The target was an opioid growth factor receptor (OGFr) conserved domain-containing protein from Oscillatoriales, or possibly one domain of it.

Target sequence: MSYLSESNPILDFYLDQQPNSQGRAIEDIWSWDYQKLEAIHDYIQWLFPLTEKSYFNTSDPTLNERVIQAFRTSDELRNRLIKSLKVMLAFYGLECRTEENAEIVIAKSEEYLSRSRKWIERLNHNYLRLTRILKSLTILGLENYALALFNCLDEIYNENKEIIGLTTYKYWKNAVKRSSITN

Starting minibinder, 63 residues: MSKKLKKIVKEFLEYLKNNPNVSEDEAEEFFDYQFKPHLTKSEKEKYSKIMKKIYFDFKKERK

Predicted starting complex, target first:
Amino acid sequence: MSYLSESNPILDFYLDQQPNSQGRAIEDIWSWDYQKLEAIHDYIQWLFPLTEKSYFNTSDPTLNERVIQAFRTSDELRNRLIKSLKVMLAFYGLECRTEENAEIVIAKSEEYLSRSRKWIERLNHNYLRLTRILKSLTILGLENYALALFNCLDEIYNENKEIIGLTTYKYWKNAVKRSSITN
Amino acid sequence: MSKKLKKIVKEFLEYLKNNPNVSEDEAEEFFDYQFKPHLTKSEKEKYSKIMKKIYFDFKKERK
Repeated sequence: MSYLSESNPILDFYLDQQPNSQGRAIEDIWSWDYQKLEAIHDYIQWLFPLTEKSYFNTSDPTLNERVIQAFRTSDELRNRLIKSLKVMLAFYGLECRTEENAEIVIAKSEEYLSRSRKWIERLNHNYLRLTRILKSLTILGLENYALALFNCLDEIYNENKEIIGLTTYKYWKNAVKRSSITN
Repeated sequence: MSKKLKKIVKEFLEYLKNNPNVSEDEAEEFFDYQFKPHLTKSEKEKYSKIMKKIYFDFKKERK
């Protein structure tokens, strides 16, 4: 009754039932080391899908309302999205903690100094990956995680304004704003 | 080539050099976020085609 097994590539991928269009299973991606996460550029759209894409690429997955509601109502999908988030946080030198009051906090990890040297550079592609992560978390019902990540990125931006740039910061900030549709 | 387009091409090439493994989708996102808000309707279509060609030429040279 509550289960709607409508075939969708994002759901099949997230539930480890089919690989993505590049033949990559989600559990394999979660096991990659940092070098592989940096070198491969065809997985982030599958870990953090969005509702629309600009179109020089024919195979990107997109969210529809049914998939969005599946993530927002399923503990399994939510926990798997959080797993994807934690993998990428570690890649950036960040960590996610649940405080005693259940508050979600994202902060610099012990690896931050070494990892941030890899992505805090002029015109680094990871700035837009972070915008995508923020947007996808917000759309898929992990707004508290998105806000925690933005609060951490806000601190990082203030420490690195000239390298990261105001344009990037504005897109990060806008990515966590509540949708006018949900108001 | 106009002065505006020359500046955009230079920065887009710098982005590709700094991020040699970016996908087509990621490169398009960079163009959309970094340049498109400052372009007219005519420029958006024209410059998108130019950036797509630059991306593919860059990837071809790096094989």

The target's site spanned helices and loops. It included an aromatic loop at Tyr55 and Phe56, a polar region around His41, Gln45 and Asp60, and a stretch from Arg122 to Lys135 that mixed basic side chains with leucines. All structures and binding outcomes described here were computed predictions, not measurements. Each design was made from, and compared with, the best one up to that point, called the reference.

The pair p.Glu28Asp and p.Tyr33Glu was predicted to be unfavorable for binding. In the binder's second helix, Asp28 gained hydrogen bonds to target Ser54 and the backbone of Tyr55 and Phe56. Glu33, however, lost the tyrosine's contact with target Thr131 and its hydrogen bonds to Lys135 and Tyr171. Those losses may have outweighed the gains, but neither mutation was tested alone.

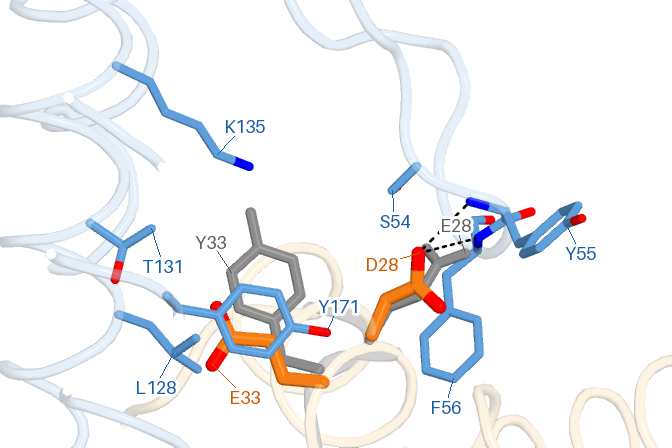
Binder p.Glu28Asp and p.Tyr33Glu, with old side chains in gray, new ones in orange, and target residues including Ser54, Phe56, Lys135 and Tyr171 in blue. In every panel, a dashed line is a polar contact in that particular model; only those that persist from model to model count as bonds in the text.

For the p.Lys52Val variant, binding was expected to be weaker than the reference's. Lys52, in the binder's third helix, had rested against target Phe56, whereas valine found no lasting partner, probably because it was too short to reach the ring.

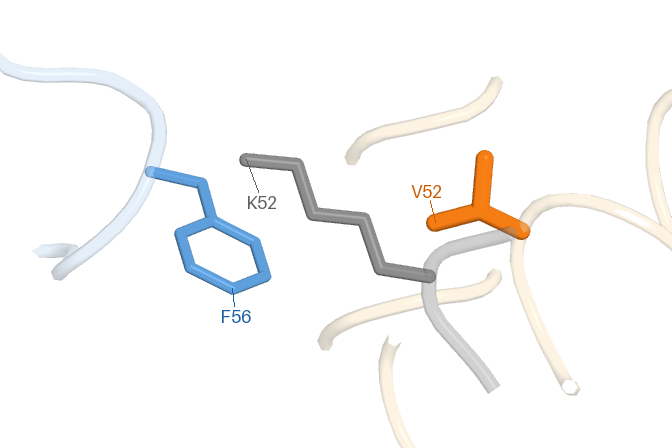
Binder p.Lys52Val with target Phe56.

Swapping in p.Ser48Trp gave a much weaker predicted binder. Ser48, also in the third helix, had only grazed target Phe56. The variant could not be placed reliably on the target, so crowding by the bulky indole remained only a possible explanation.

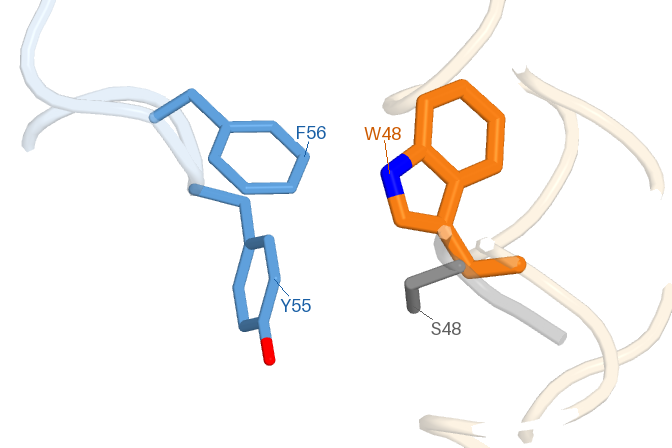
Binder p.Ser48Trp with target Tyr55 and Phe56.

The mutation p.Asp25Lys was modelled as neutral for binding and was not kept. In the binder's second helix, Asp25 had sat near the equally negative target Asp60. Lysine formed a salt bridge there but approached the positive target Arg132, apparently trading one repulsion for another.

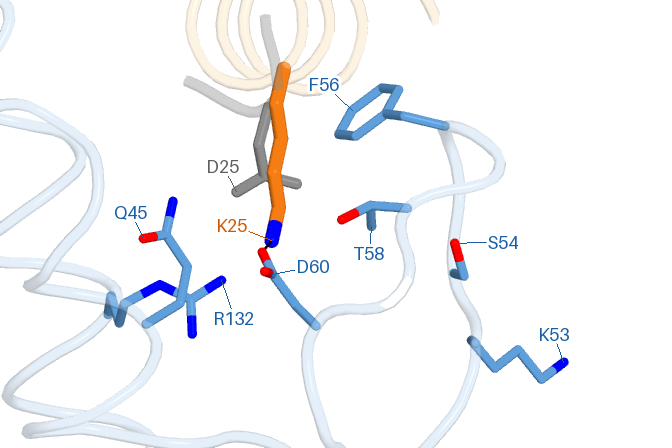
Binder p.Asp25Lys among target residues including Gln45, Asp60 and Arg132.

With p.Glu26Phe, expected binding fell far below the reference's. Glu26, in the second helix, had hydrogen-bonded to target His41 and formed a salt bridge with Arg129. A phenyl ring could supply neither interaction, which plausibly explained the loss, although the variant had no dependable bound arrangement to inspect.

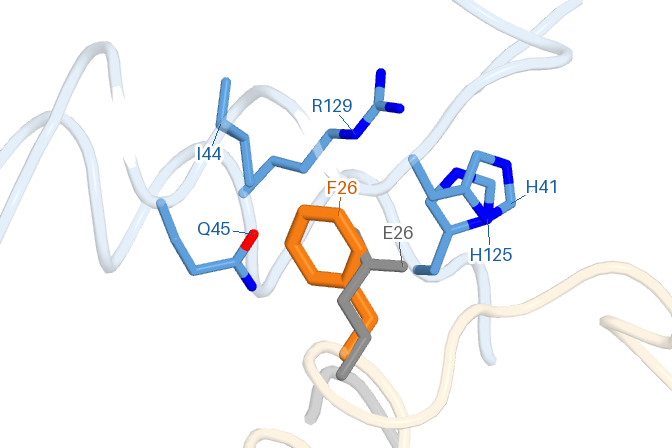
Binder p.Glu26Phe with target His41, Arg129 and nearby residues.

Introducing p.Tyr33Ile left the binder weaker in prediction. Isoleucine still touched target Leu128 and Tyr171 and kept its backbone hydrogen bond to the latter, but it lost Thr131 and the hydrogen bond to Lys135. Hydrophobic contact alone seemed a poor substitute for tyrosine's reach and hydroxyl.

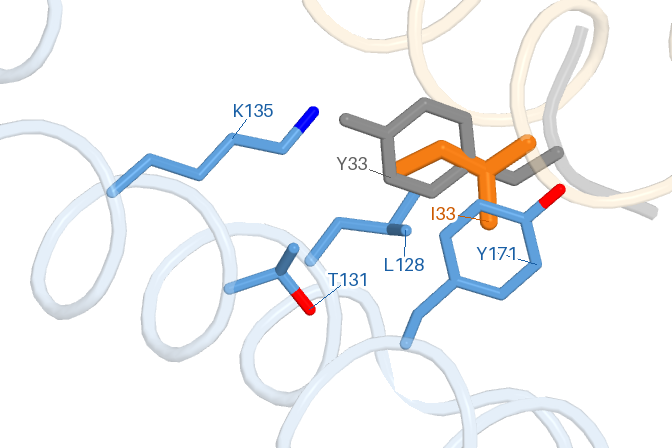
Binder p.Tyr33Ile with target Leu128, Thr131, Lys135 and Tyr171.

Together, p.Asn21Asp and p.Glu29Gln were computed to be unfavorable for binding. Asp21, in the loop after the binder's first helix, stayed against target His41 and added a hydrogen bond through its own backbone. In the second helix, Gln29 gave up the salt bridge to target Arg132. That lost charge pair was a likely cause, though the two effects were not separated.

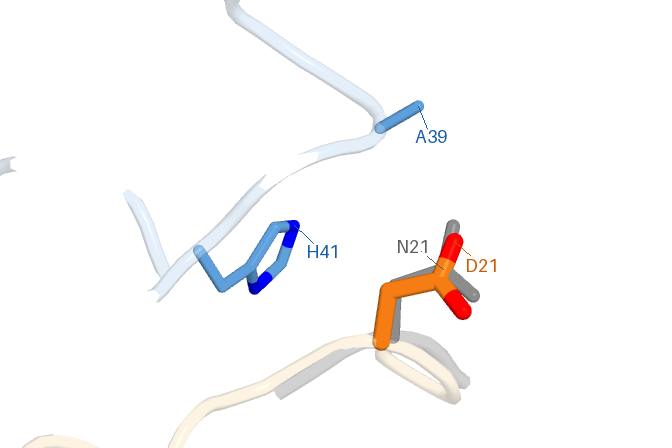
Binder p.Asn21Asp with target Ala39 and His41.

For the p.Asn18Tyr variant, binding was expected to be stronger than the reference's. At the end of the binder's first helix, Asn18 had hydrogen-bonded to the backbone of target Arg122. Tyrosine also bonded to Arg122 and lay against Leu123, suggesting that a ring with a polar tip suited this mixed surface. Binder residues 23 to 25 gained contacts too, while Asn19 and Phe30 lost some. This design became the reference.

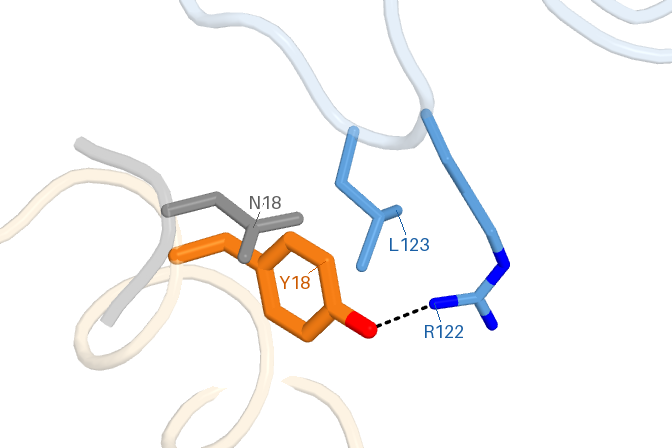
Binder p.Asn18Tyr with target Arg122 and Leu123.

Swapping in p.Ser23Asp and p.Glu24Ala produced a stronger predicted binder. Where the loop entered the second helix, Asp23 exchanged serine's hydrogen bond to the target His41 backbone for one to Gln45. Ala24 stayed against target Phe56, while both it and binder Asp25 lost touch with target Asn57. Either the new bond or the smaller side chain could have helped, and both mutations were carried forward.

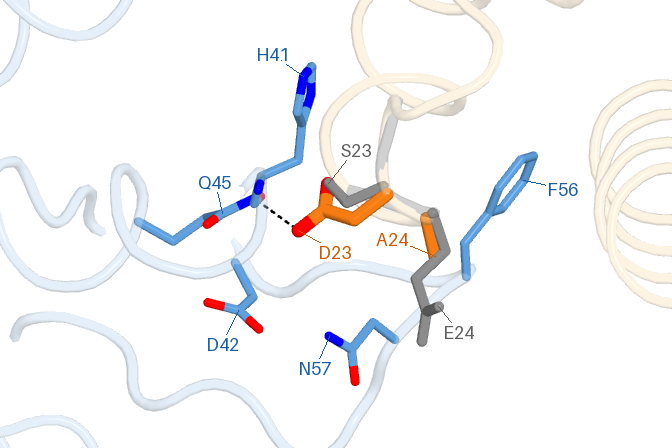
Binder p.Ser23Asp and p.Glu24Ala with target His41, Asp42, Gln45, Phe56 and Asn57.

The mutation p.Glu28Thr was predicted to be strongly unfavorable for binding. By this stage, binder Glu28 hydrogen-bonded to target Ser54 and the backbone of Tyr55 and Phe56. Threonine lost the bond to target Tyr55, as did binder Lys52, and binder Lys49 no longer touched that residue. The shorter, uncharged side chain may have loosened the wider hold on this loop.

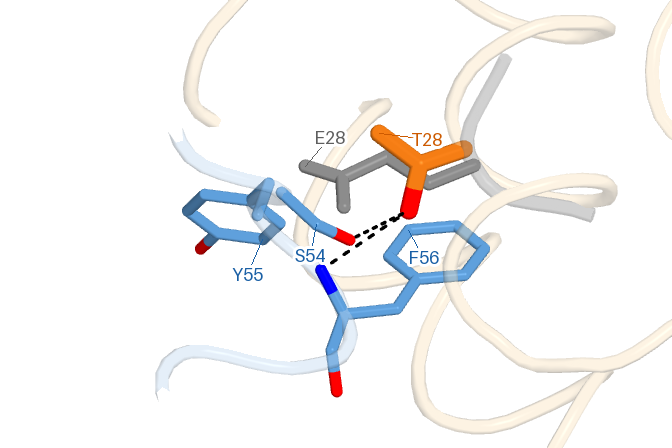
Binder p.Glu28Thr with target Ser54, Tyr55 and Phe56.

With p.Asp25Ser, expected binding exceeded the reference's. Serine gave up aspartate's hydrogen bonds to target Gln45 and Ser54, but remained against Gln45 and hydrogen-bonded to Asp60. A neutral hydroxyl probably relieved the repulsion from Asp60 without opposing target Arg132 as lysine had. This design became the reference.

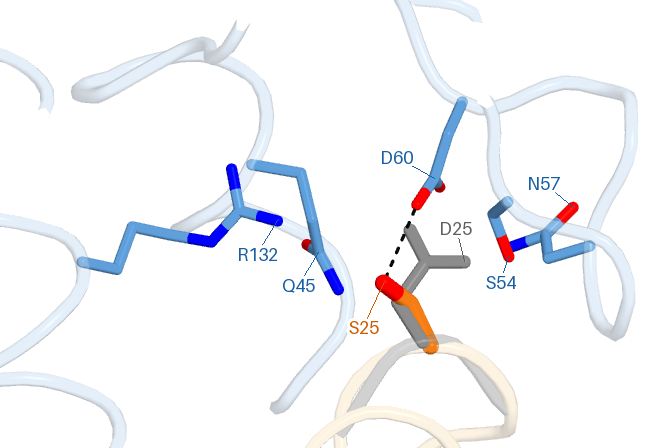
Binder p.Asp25Ser with target Gln45, Ser54, Asn57, Asp60 and Arg132.

Introducing p.Asp32Lys left predicted binding much like the reference's. Asp32, in the binder's second helix, had no consistent partner. Lysine formed a salt bridge with target Glu52 but came near target Lys135, so attraction and repulsion may have cancelled. The mutation was not kept.

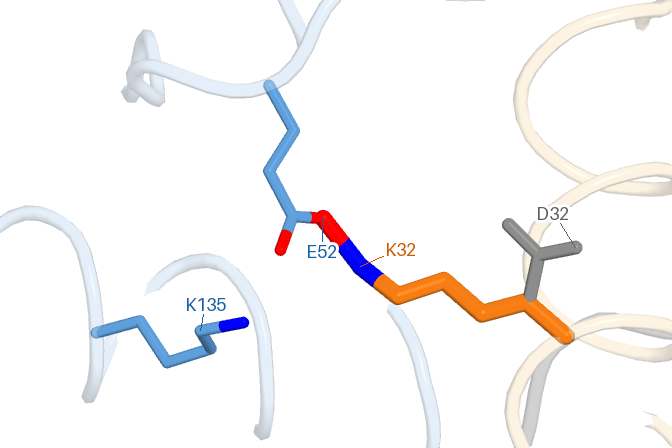
Binder p.Asp32Lys with target Glu52 and Lys135.

In the binder's third helix, p.Tyr55Val was modelled as unfavorable for binding. Valine settled against target Phe56, which the tyrosine had only brushed, so the local contact did not explain the result. The cost may have been indirect: binder Tyr18 lost its hydrogen bond to target Arg122, binder Lys49 left target Tyr55, and binder Asp23 approached target Asp60.

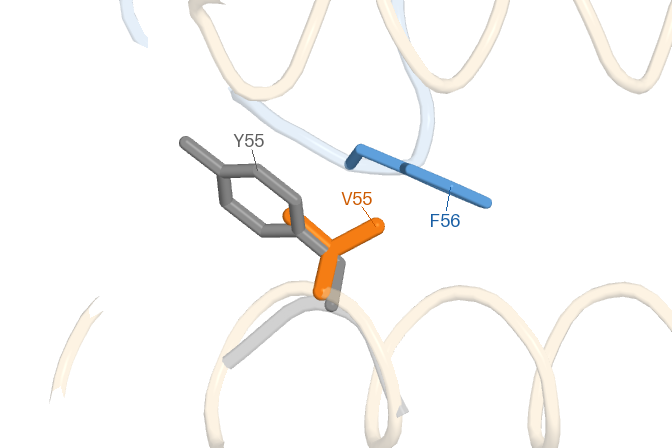
Binder p.Tyr55Val with target Phe56.

For the p.Glu29Ile variant, binding was expected to be weaker than the reference's. Isoleucine replaced the salt bridge to target Arg132 with a nonpolar contact to Leu128. Like the earlier design containing Gln29, this suggested that the position benefited from a negative charge.

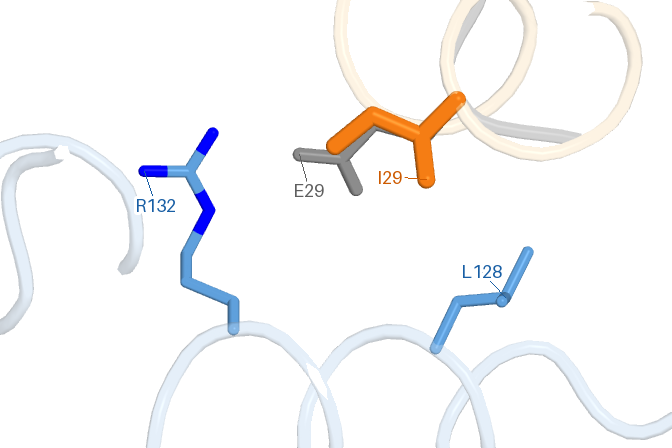
Binder p.Glu29Ile with target Leu128 and Arg132.

Swapping in p.Tyr18Arg gave predicted binding on par with the reference's. Arginine lost the hydrogen bond to target Arg122 and put a positive charge beside it, yet stayed against Leu123, which binder Phe30 also regained. Covering that leucine may therefore have mattered more than the hydrogen bond. Tyr18 was retained.

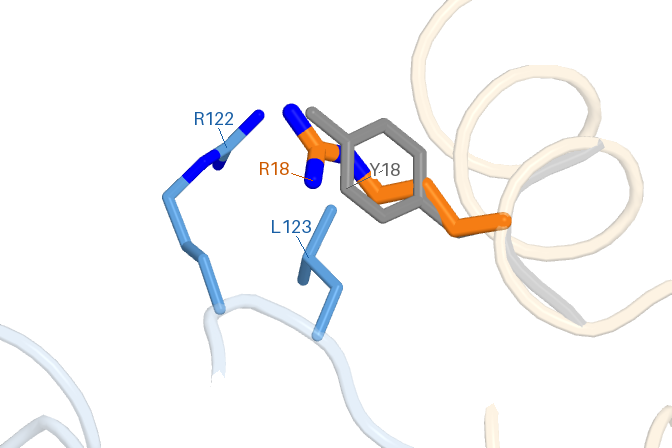
Binder p.Tyr18Arg with target Arg122 and Leu123.

The mutation p.Ala24Phe was computed to be highly unfavorable for binding. Phenylalanine touched target Phe56 as alanine had, but the surroundings shifted. Although binder Val22 and Ser25 gained contacts, binder Tyr15, Asn21 and Asp23 lost interactions with target Leu123, His41 and Gln45, respectively. The added bulk may have disturbed how the binder sat.

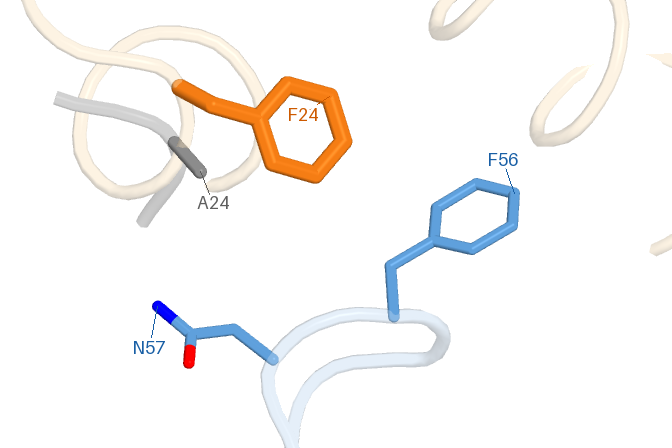
Binder p.Ala24Phe with target Phe56 and Asn57.

With p.Asn19Glu, expected binding was far weaker than the reference's. In the binder's loop, Asn19 had hydrogen-bonded to the backbone of target Leu123 and His125. Glutamate still engaged His125 and touched Asn124, but lost the Leu123 bond and approached the negative target Glu121. Binder Tyr18 also lost its bond to target Arg122. Repulsion and removal of the amide donor probably both contributed.

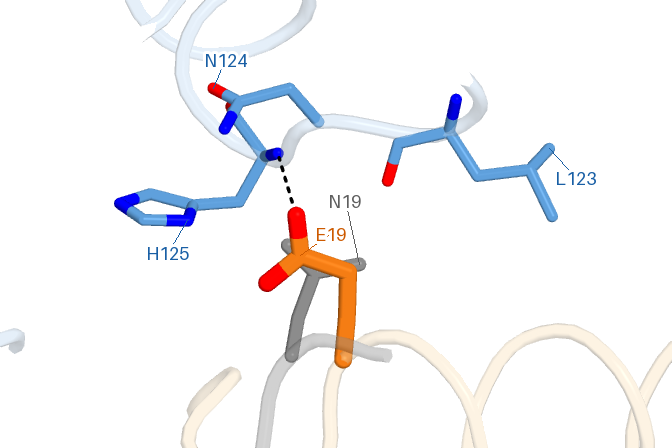
Binder p.Asn19Glu with target Leu123, Asn124 and His125.

Introducing p.Ala24Leu gave a much weaker predicted binder. Leucine reached target Asn57 as well as Phe56, while binder Lys52 left target Tyr55 and bonded to the Phe56 backbone instead. As with phenylalanine, a large hydrophobic side chain here seemed to displace neighboring interactions.

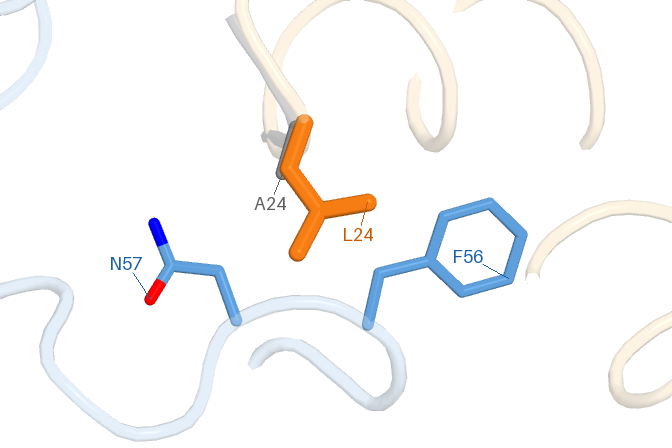
Binder p.Ala24Leu with target Phe56 and Asn57.

The best design overall carried p.Asn18Tyr, p.Ser23Asp, p.Glu24Ala and p.Asp25Ser. It was predicted to bind far better than the starting design, and its interface was modelled with confidence.

Final sequence: MSKKLKKIVKEFLEYLKYNPNVDASEAEEFFDYQFKPHLTKSEKEKYSKIMKKIYFDFKKERK

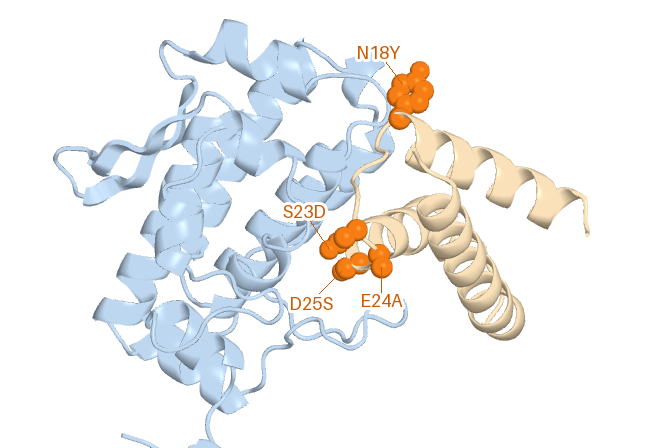
The whole final complex, with the target in pale blue, the binder in pale orange, and side chains that differ from the start as orange spheres.

The predictions favored a binder with glutamates at 26 and 29, facing target Arg129 and Arg132, and another at 28 to hold the target's Ser54 to Phe56 loop. They also favored binder Asn19 for bonding to the target backbone, Tyr33 for spanning target Leu128, Thr131, Lys135 and Tyr171, and a long side chain such as Lys52 against the aromatic loop. At binder position 18, either tyrosine or arginine covered target Leu123. Near the start of the second helix, the preferred arrangement was Asp23 paired with a small Ala24, followed by a neutral Ser25 beside target Asp60.

The predictions disfavored bulky hydrophobic residues at binder positions 24, 26 and 48, glutamate at 19, threonine at 28, loss of charge at 29, and smaller replacements at 33, 52 and 55. New salt bridges brought no predicted gain where the added charge also landed beside one of the same sign.